# Fitting a minibinder to the strand edge of a universal stress protein

This site on a universal stress protein poses a mixed chemical problem. A β-strand edge offers backbone hydrogen bonds, while nonpolar side chains lie among histidines, arginines and acidic residues. A binder has to cover the greasy surface without stranding polar groups away from water. All structures and binding effects here are model predictions, not experimental findings.

Target sequence: MYEDILVPTDGSRGTMQAIEHALELAGANSTVHVLSVVDQRIYLAAGGDQQDAVIQSLRDDAIDAVEKCADECEGACDTTTAIREGVPHRVILEYADEHDIDVVVMGTHGRTGRDKLASLGSVTERVVENAHRPVLVVHIDE

Starting binder, a 79-residue miniprotein: QEPNNLILYDNEDGVTGVLPLNATDKQVRRMFEIMRAIFKGDRDRWENLLLQAREYERDPAYRDIARRLAALVREALAQ

Structure prediction before any mutation:
Amino acid sequence: MYEDILVPTDGSRGTMQAIEHALELAGANSTVHVLSVVDQRIYLAAGGDQQDAVIQSLRDDAIDAVEKCADECEGACDTTTAIREGVPHRVILEYADEHDIDVVVMGTHGRTGRDKLASLGSVTERVVENAHRPVLVVHIDE
Amino acid sequence: QEPNNLILYDNEDGVTGVLPLNATDKQVRRMFEIMRAIFKGDRDRWENLLLQAREYERDPAYRDIARRLAALVREALAQ
């Protein structure tokens, strides 16, 4: 069975639990797509001259996140990594359509420590609300 | 615009399955296969899933997808 499994990642513990589930679902011909999204809402809020520095910092974090997840997948299944910029839930859904993803695997909570900065719902909640493809949501122990 | 998704909870492993209402037969079967891999023959988890599908059947908006999923779950329970 051919399976393309999308795991959006921010490098958090919740993401690692999602990867663990994705690897359990993966068969011999499965590909796990590790996608990190540079959230444009964060760097746009920085404003002015600081945006370029914030963008670079976020891209560095995204690189670290996908590398961490790819290392976890190494030897278990075919893995591809991607880094995109934009509004996270939109980018995730667009990526899923672009690559004909069979299932999206995500956590139930966003990044720990970002609750104080976000007035919006979690990325997971928005993906679930707008999904046109199956989604497996992993509940994260806090 | 409201999303039209069927949401299936599993209390044991802390996972939730989400299916769009217009899911294809392939997508419904894929979610079922995922749940089978997680449930590993646990009848209580299958019975809970069936109860959820039966509750969804009461709402005309969900009836078709809920019936398709329930049929697969009943098959699993029969084994």
């Amino acid at each position: 069975m051919y399976e393309d499994i999308l795991v959006p990642t921010d490098g958090s513990r919740g993401t690692m639990q999602a990867i663990e589930h994705a690897l359990e679902l993966a068969g011999a011909n499965s590909t796990v797509h590790v996608l990190s999204v540079v959230d444009q809402r964060i760097y746009l809020a920085a404003g002015g001259d600081q945006q370029d520095a914030v963008i670079q910092s976020l891209r560095d974090d995204a690189i670290d996140a996908v590398e961490k997840c790819a290392d976890e997948c190494e030897g278990a299944c075919d893995t591809t990594t991607a880094i995109r910029e934009g509004v996270p839930h939109r980018v995730i859904l667009e990526y899923a359509d672009e690559h004909d993803i069979d299932v999206v695997v995500m956590g139930t909570h966003g990044r720990t420590g970002r609750d104080k900065l976000a007035s919006l719902g979690s990325v997971t909640e928005r993906v679930v609300e707008n999904a046109h493809r199956p989604v497996l949501v992993v509940h994260i122990d806090e | 615009q409201e999303p039209n998704n069927l949401i299936l909870y599993d209390n044991e492993d802390g996972v939730t399955g989400v299916l769009p209402l217009n899911a294809t037969d392939k997508q419904v079967r894929r979610m079922f296969e995922i749940m089978r891999a997680i449930f590993k023959g646990d009848r209580d988890r299958w019975e809970n899933l069936l109860l959820q599908a039966r509750e969804y059947e009461r709402d005309p908006a969900y009836r078709d997808i809920a019936r398709r999923l329930a049929a697969l779950v009943r098959e699993a329970l029969a084994q």

The binder's second strand pairs with the target's Val135, Val137 and His139, and its first helix lies across the target's Leu25, Val103, Pro134 and Leu136. Each candidate mutates the current lead, initially this starting design.

## The paired strand and its neighbors

Our model suggests that lysine in place of the binder's Pro20 greatly hinders recognition of the target. Proline rests against the target's His132, Arg133 and Pro134, whereas the lysine variant has no reliably placed complex. Losing a rigid ring may loosen the end of the strand. The starting design stays.

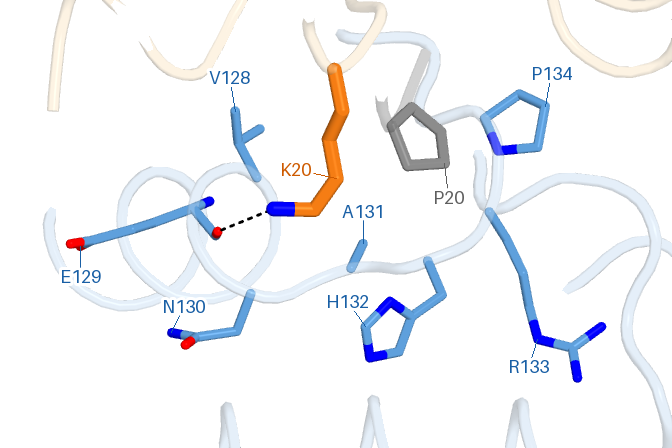
Lysine in place of Pro20 near the target's His132, Arg133 and Pro134, with the old side chain gray, the new one orange and target residues blue. These views use one predicted model apiece and draw its polar contacts as dashes; only those that persist from model to model count as bonds in the text.

With threonine in place of Pro20 and valine in place of Ile34, the predicted interaction is much weakened. The binder's Ile34 normally sits against the target's Leu25, Val103 and Leu136, but this candidate yields no trustworthy arrangement. Both mutations alter nonpolar contacts, and this pair alone cannot separate their effects. Neither is kept.

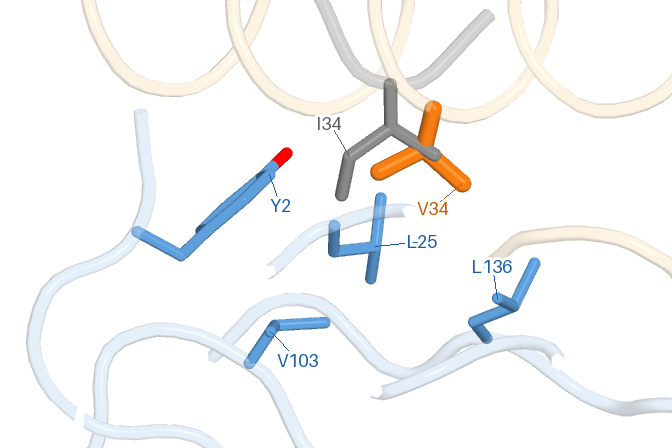
Valine in place of Ile34, with the target's Tyr2, Leu25, Val103 and Leu136.

Given isoleucine in place of Thr16, the binder is expected to fall far short of the current lead. Threonine pairs its backbone with the target's Val137 and hydrogen-bonds to the target's His139. Isoleucine has a similar branched shape but no hydroxyl, so lost polarity is a plausible cause, although the new complex is too uncertain to inspect. It is dropped.

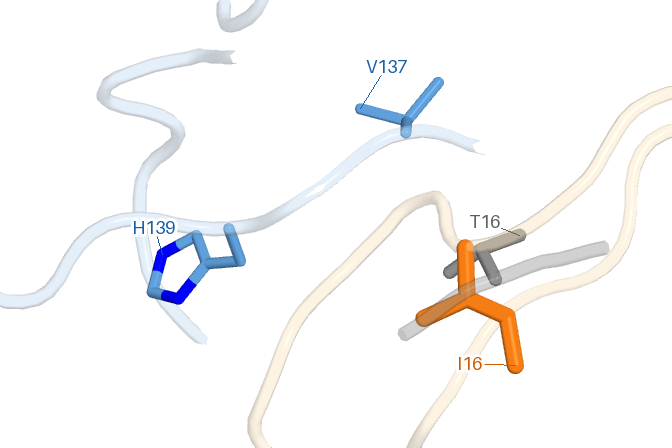
Isoleucine in place of Thr16, beside the target's Val137 and His139.

For threonine in place of the binder's Val18, predicted affinity declines steeply. Valine touches the target's Val128 and Val135 and shares backbone hydrogen bonding with the latter. Threonine is nearly the same size, yet the model finds no dependable fit, probably because a hydroxyl is costly to bury among valines. Val18 stays.

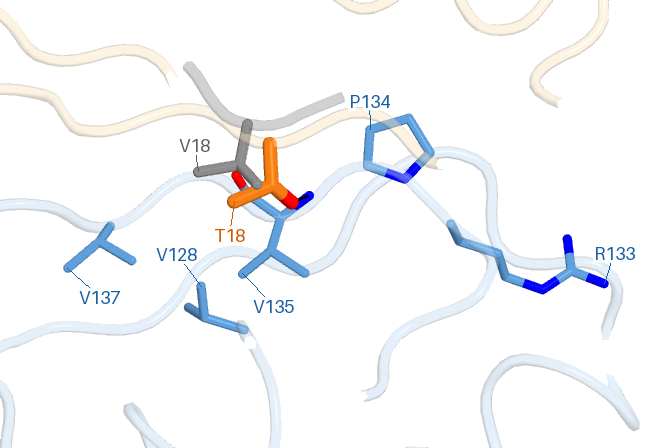
Threonine in place of Val18, with the target's Val128, Val135 and Val137.

## The first helix and the strand beside it

Isoleucine in place of the binder's Arg30 is predicted to improve binding. Arginine forms a salt bridge with the target's Glu3; isoleucine gives that up and nestles against the target's Tyr2, Asp102 and Pro134. The binder's Ile34 also gains contact with that tyrosine, while its Val15 loses the target's Val138. Nonpolar packing seems to be worth more here than an ion pair competing with water. This candidate becomes the current lead.

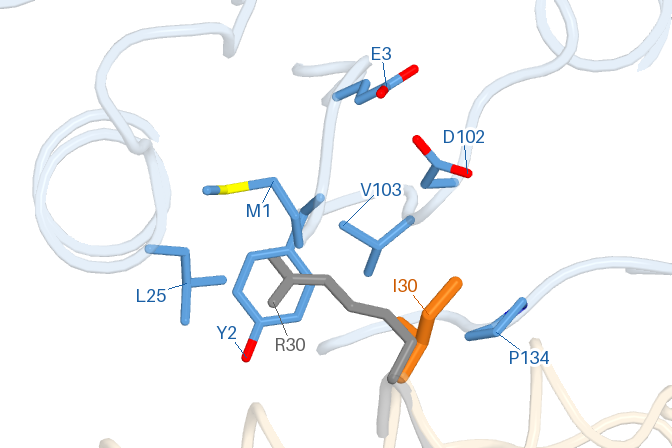
Isoleucine in place of Arg30, among the target's Tyr2, Glu3, Asp102 and Pro134.

Phenylalanine in place of Thr16, together with glutamine in place of Pro20, makes for a far worse binder in the model. Phe16 keeps the backbone pairing with the target's Val137 and reaches its Leu136, but loses the hydrogen bond and packing with His139. Gln20 still touches the target's His132 and Arg133 and adds hydrogen bonds to their backbone. Either the missing polar group or the missing proline could be responsible, and both mutations are discarded.

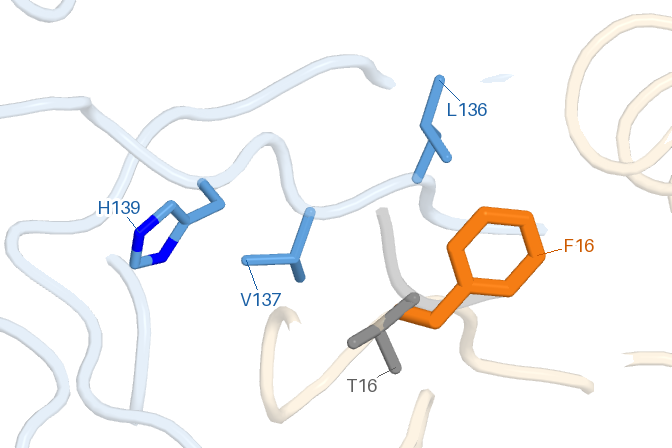
Phenylalanine in place of Thr16, with the target's Leu136, Val137 and His139.

Our model suggests that threonine in place of the binder's Ala37 has little effect on recognition. Alanine only grazes the target's Leu25, while threonine meets both Leu25 and Glu24. Extra contact at this rim brings no evident benefit, so alanine remains.

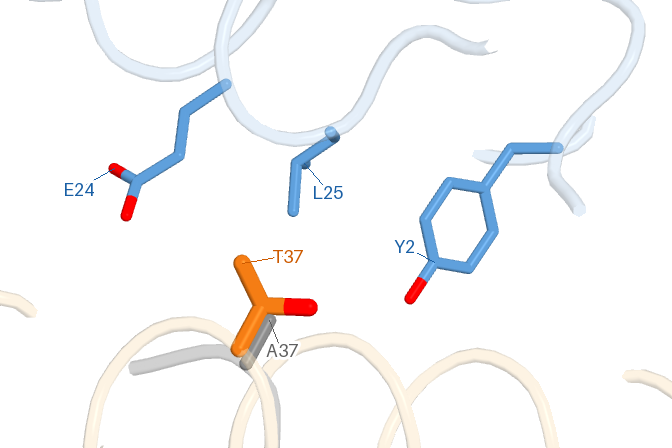
Threonine in place of Ala37, near the target's Glu24 and Leu25.

In the variant with only valine in place of Ile34, the modelled interaction is preserved. The shorter side chain loses the target's Val103 but holds on to its Tyr2, Leu25 and Leu136. This tolerance points toward Thr20 as the trouble in the earlier pair, although that pair lacked Ile30. The current lead keeps Ile34.

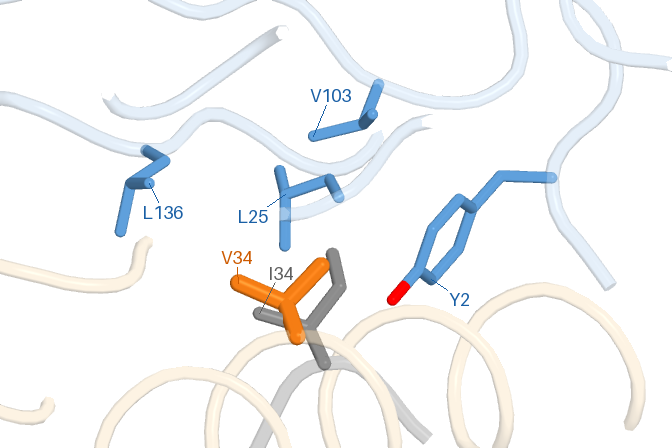
Valine in place of Ile34, facing the target's Tyr2, Leu25, Val103 and Leu136.

## The amino terminus and the helices

Given phenylalanine in place of the binder's Glu2, the candidate is expected to surpass the current lead in binding. Glutamate has no lasting contact, whereas the ring lies against the target's Glu125, Val128 and Glu129. It probably helps by covering the valine and the glutamates' carbon stems, and perhaps by removing a negative charge near an acidic patch. Phe2 joins Ile30 in the current lead.

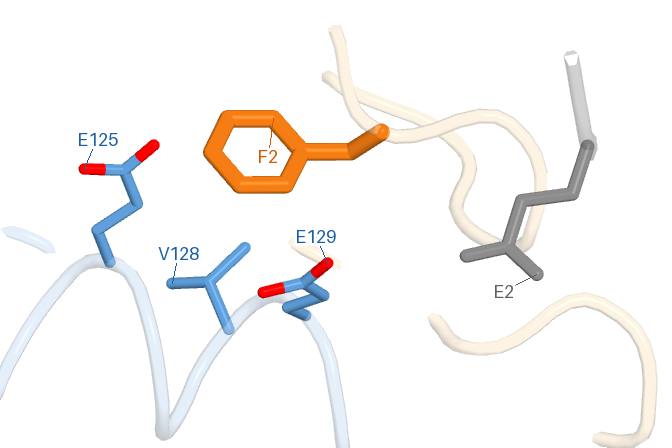
Phenylalanine in place of Glu2 by the target's Glu125, Val128 and Glu129, with the old binder laid onto the new pose.

With lysine in place of Asn48, predicted affinity stays about level. Neither side chain, on the binder's second helix, engages the target steadily, so the added charge has no obvious partner. The mutation is not retained.

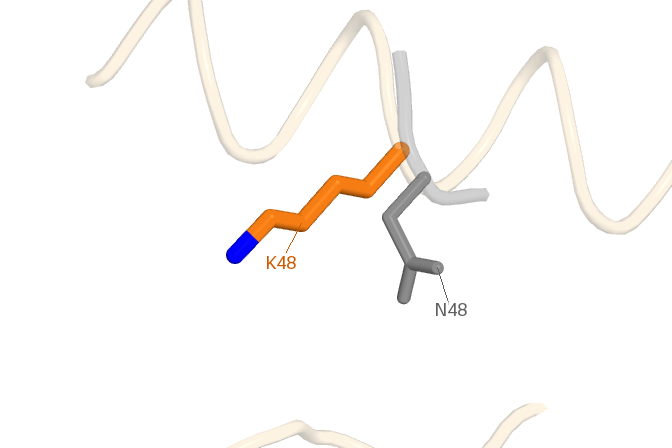
Lysine in place of Asn48, with no target residue close enough to be drawn.

Methionine in place of Ile30, combined with tyrosine in place of Ile34, sharply weakens computed binding. Met30 still touches the target's Tyr2 and Asp102. Tyr34 keeps the target's Tyr2, Leu25 and Leu136, but loses Val103 and a backbone hydrogen bond to Tyr2. Valine loses those too without harm, so the contacts do not explain the drop. Ring bulk or methionine's flexibility might, and both isoleucines stay.

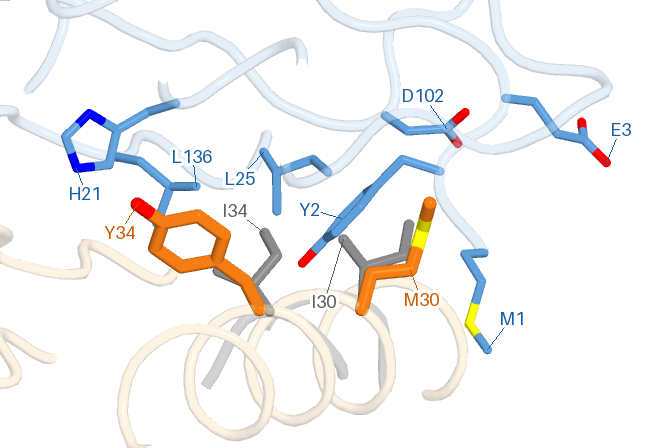
Methionine in place of Ile30 and tyrosine in place of Ile34, near the target's Tyr2, Leu25, Asp102 and Leu136.

Histidine in place of Met31, along with isoleucine in place of Glu33, makes for a much poorer predicted binder. Methionine brushes the target's Pro134 and Val135, and histidine settles on Pro134. Ile33 loses glutamate's contacts with the target's Tyr2, from which the binder's Ile34 also withdraws. Disturbed packing around that tyrosine, or a polar ring in a greasy spot, could account for the result. The pair is set aside.

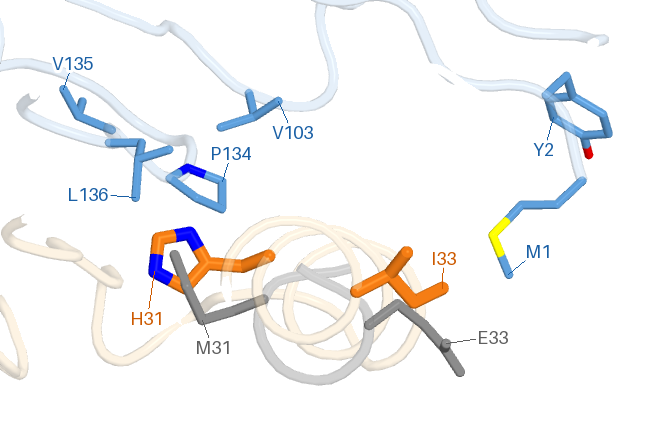
Histidine in place of Met31 and isoleucine in place of Glu33, with the target's Tyr2, Pro134 and Val135.

## Along the paired strand

Our model suggests that isoleucine in place of Val15, with threonine in place of Leu19, hinders recognition. Ile15 adds the target's His21 to an existing contact with Leu136, but Thr19 gives up leucine's hold on the target's Pro134. Uncovering that proline may outweigh the gain, though neither mutation is tested alone. The current lead stands.

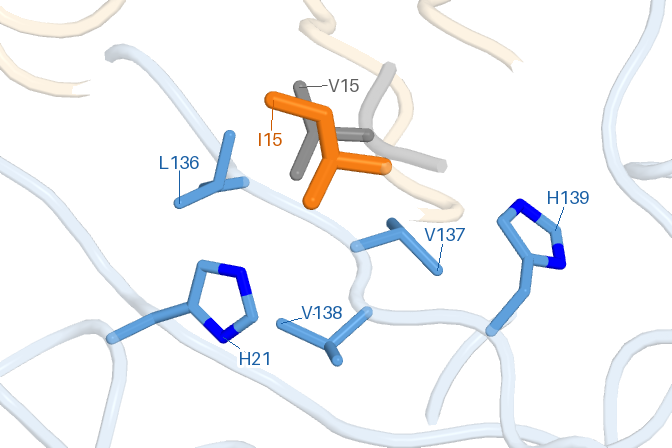
Isoleucine in place of Val15, near the target's His21, Leu136 and Val138.

In the variant with aspartate in place of Thr16 and phenylalanine in place of Gly17, the predicted interaction is strengthened. Asp16 retains the hydrogen bonds to the target's Val137 and His139, adds one to the backbone of Gly113, and lies against Thr112 and Leu117. Phe17 covers the target's Leu136, which glycine hardly reaches. The binder's Phe2 and Ile7 also pick up contacts with the target's Arg114.

Alternating side chains point to opposite faces of a strand, so this pair plausibly serves a polar pocket on one face and a greasy surface on the other. Credit cannot be divided, and both mutations enter the current lead.

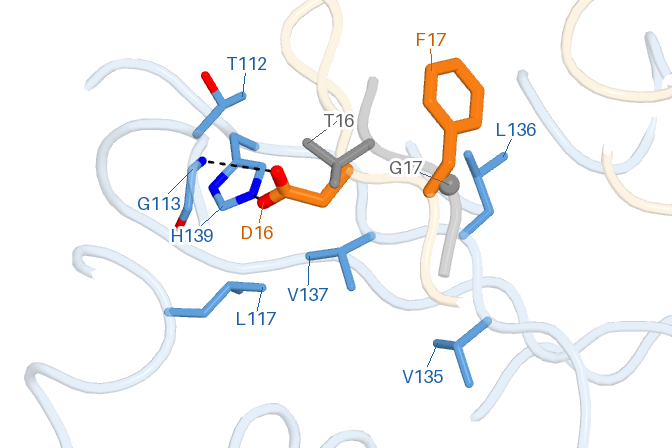
Aspartate in place of Thr16 and phenylalanine in place of Gly17, with the target's Thr112, Gly113, Leu117, Leu136 and His139.

## Around the target's Arg114, Glu129 and Leu25

Given lysine in place of the binder's Asn5, the candidate is expected to roughly equal the current lead. Asparagine hydrogen-bonds with the target's Arg114 and the backbone of Val128. Lysine instead lies along the target's Glu129 and bonds to the backbone of Ala131. The exchange appears even, and Asn5 stays.

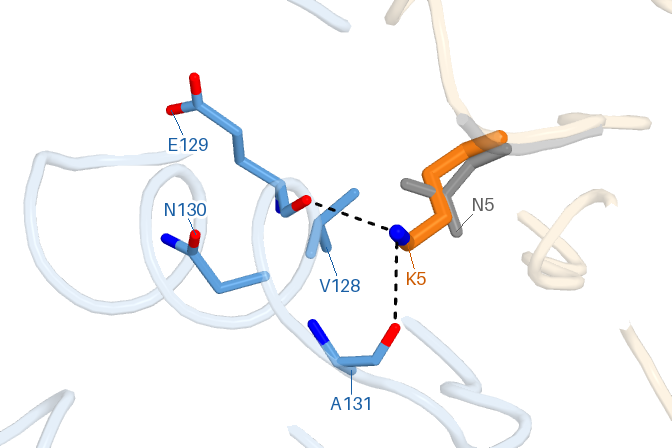
Lysine in place of Asn5, near the target's Val128, Glu129 and Ala131.

For lysine in place of Tyr62, computed affinity shows no real departure from the current lead. This tyrosine, on the binder's third helix, leans on and hydrogen-bonds to the target's Arg114. Lysine makes no steady contact, and the binder's Ile7 loses that arginine as well. These contacts seem dispensable, but with no gain, tyrosine is retained.

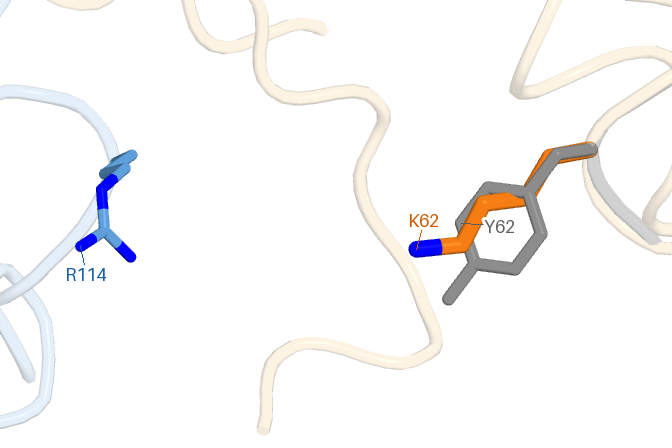
Lysine in place of Tyr62, with the target's Arg114.

Valine in place of Ile34, now on the lead carrying Asp16 and Phe17, leaves predicted binding essentially unchanged. It again loses the target's Val103 while keeping Tyr2, Leu25 and Leu136, and the binder's Ile30 picks up the target's Pro134. Either branched side chain appears adequate, and isoleucine remains.

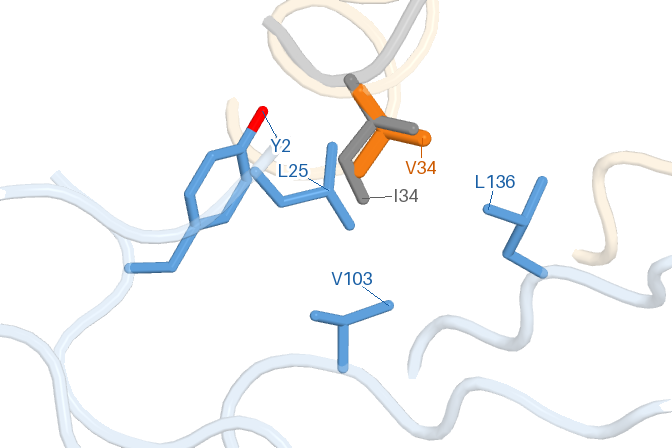
Valine in place of Ile34, beside the target's Tyr2, Leu25, Val103 and Leu136.

Lysine in place of Asn5 plus valine in place of Ile34 makes for a comparable binder in the model. Lys5 trades the bond to the target's Val128 for bonds to the backbone of Glu129 and Ala131, and Val34 lets go of the target's Val103. Mutations that are neutral separately stay neutral together, and neither is adopted.

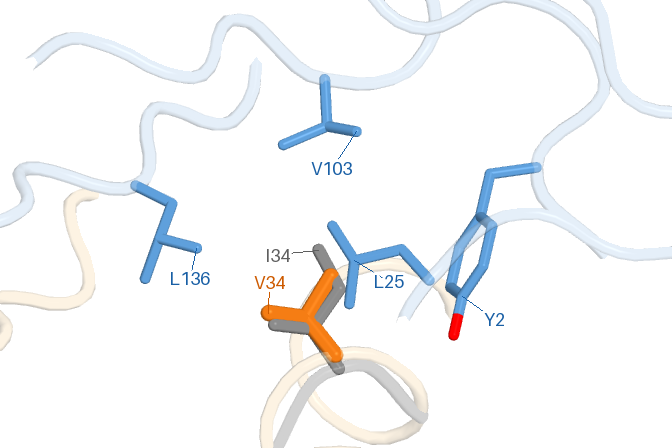
Valine in place of Ile34, with the target's Tyr2, Leu25, Val103 and Leu136 around it.

## What this target wants from a binder

The best design carries Phe2, Asp16, Phe17 and Ile30. It is predicted to bind far better than the starting design, with a confidently modelled interface.

Final binder sequence: QFPNNLILYDNEDGVDFVLPLNATDKQVRIMFEIMRAIFKGDRDRWENLLLQAREYERDPAYRDIARRLAALVREALAQ

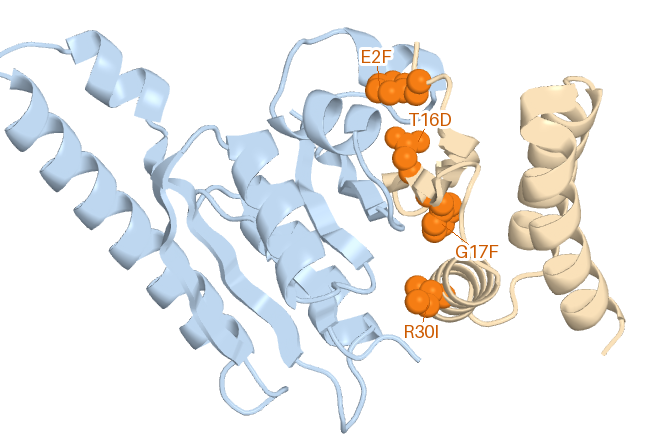
The final complex, with the target pale blue, the binder pale orange and the side chains that differ from the start as orange spheres.

The predictions favor a strand paired through binder positions 14, 16 and 18 with the target's His139, Val137 and Val135. They favor a small hydrogen-bonding side chain at 16, nonpolar valine at 18 and proline at 20. Aspartate at 16 does best, in combination with phenylalanine at 17 over the target's Leu136.

On the flanks, the predictions favor an aromatic ring at binder position 2 against the target's Val128, and compact nonpolar side chains at 30 and 34 around the target's Tyr2 and Leu25. Binder positions 5, 37, 48 and 62 tolerate the mutations tried without benefiting.

The model disfavors a greasy side chain at binder position 16, a hydroxyl at 18 and replacement of Pro20. The pairs Met30 with Tyr34, His31 with Ile33, and Ile15 with Thr19 are also best avoided, although the share of each member remains unresolved.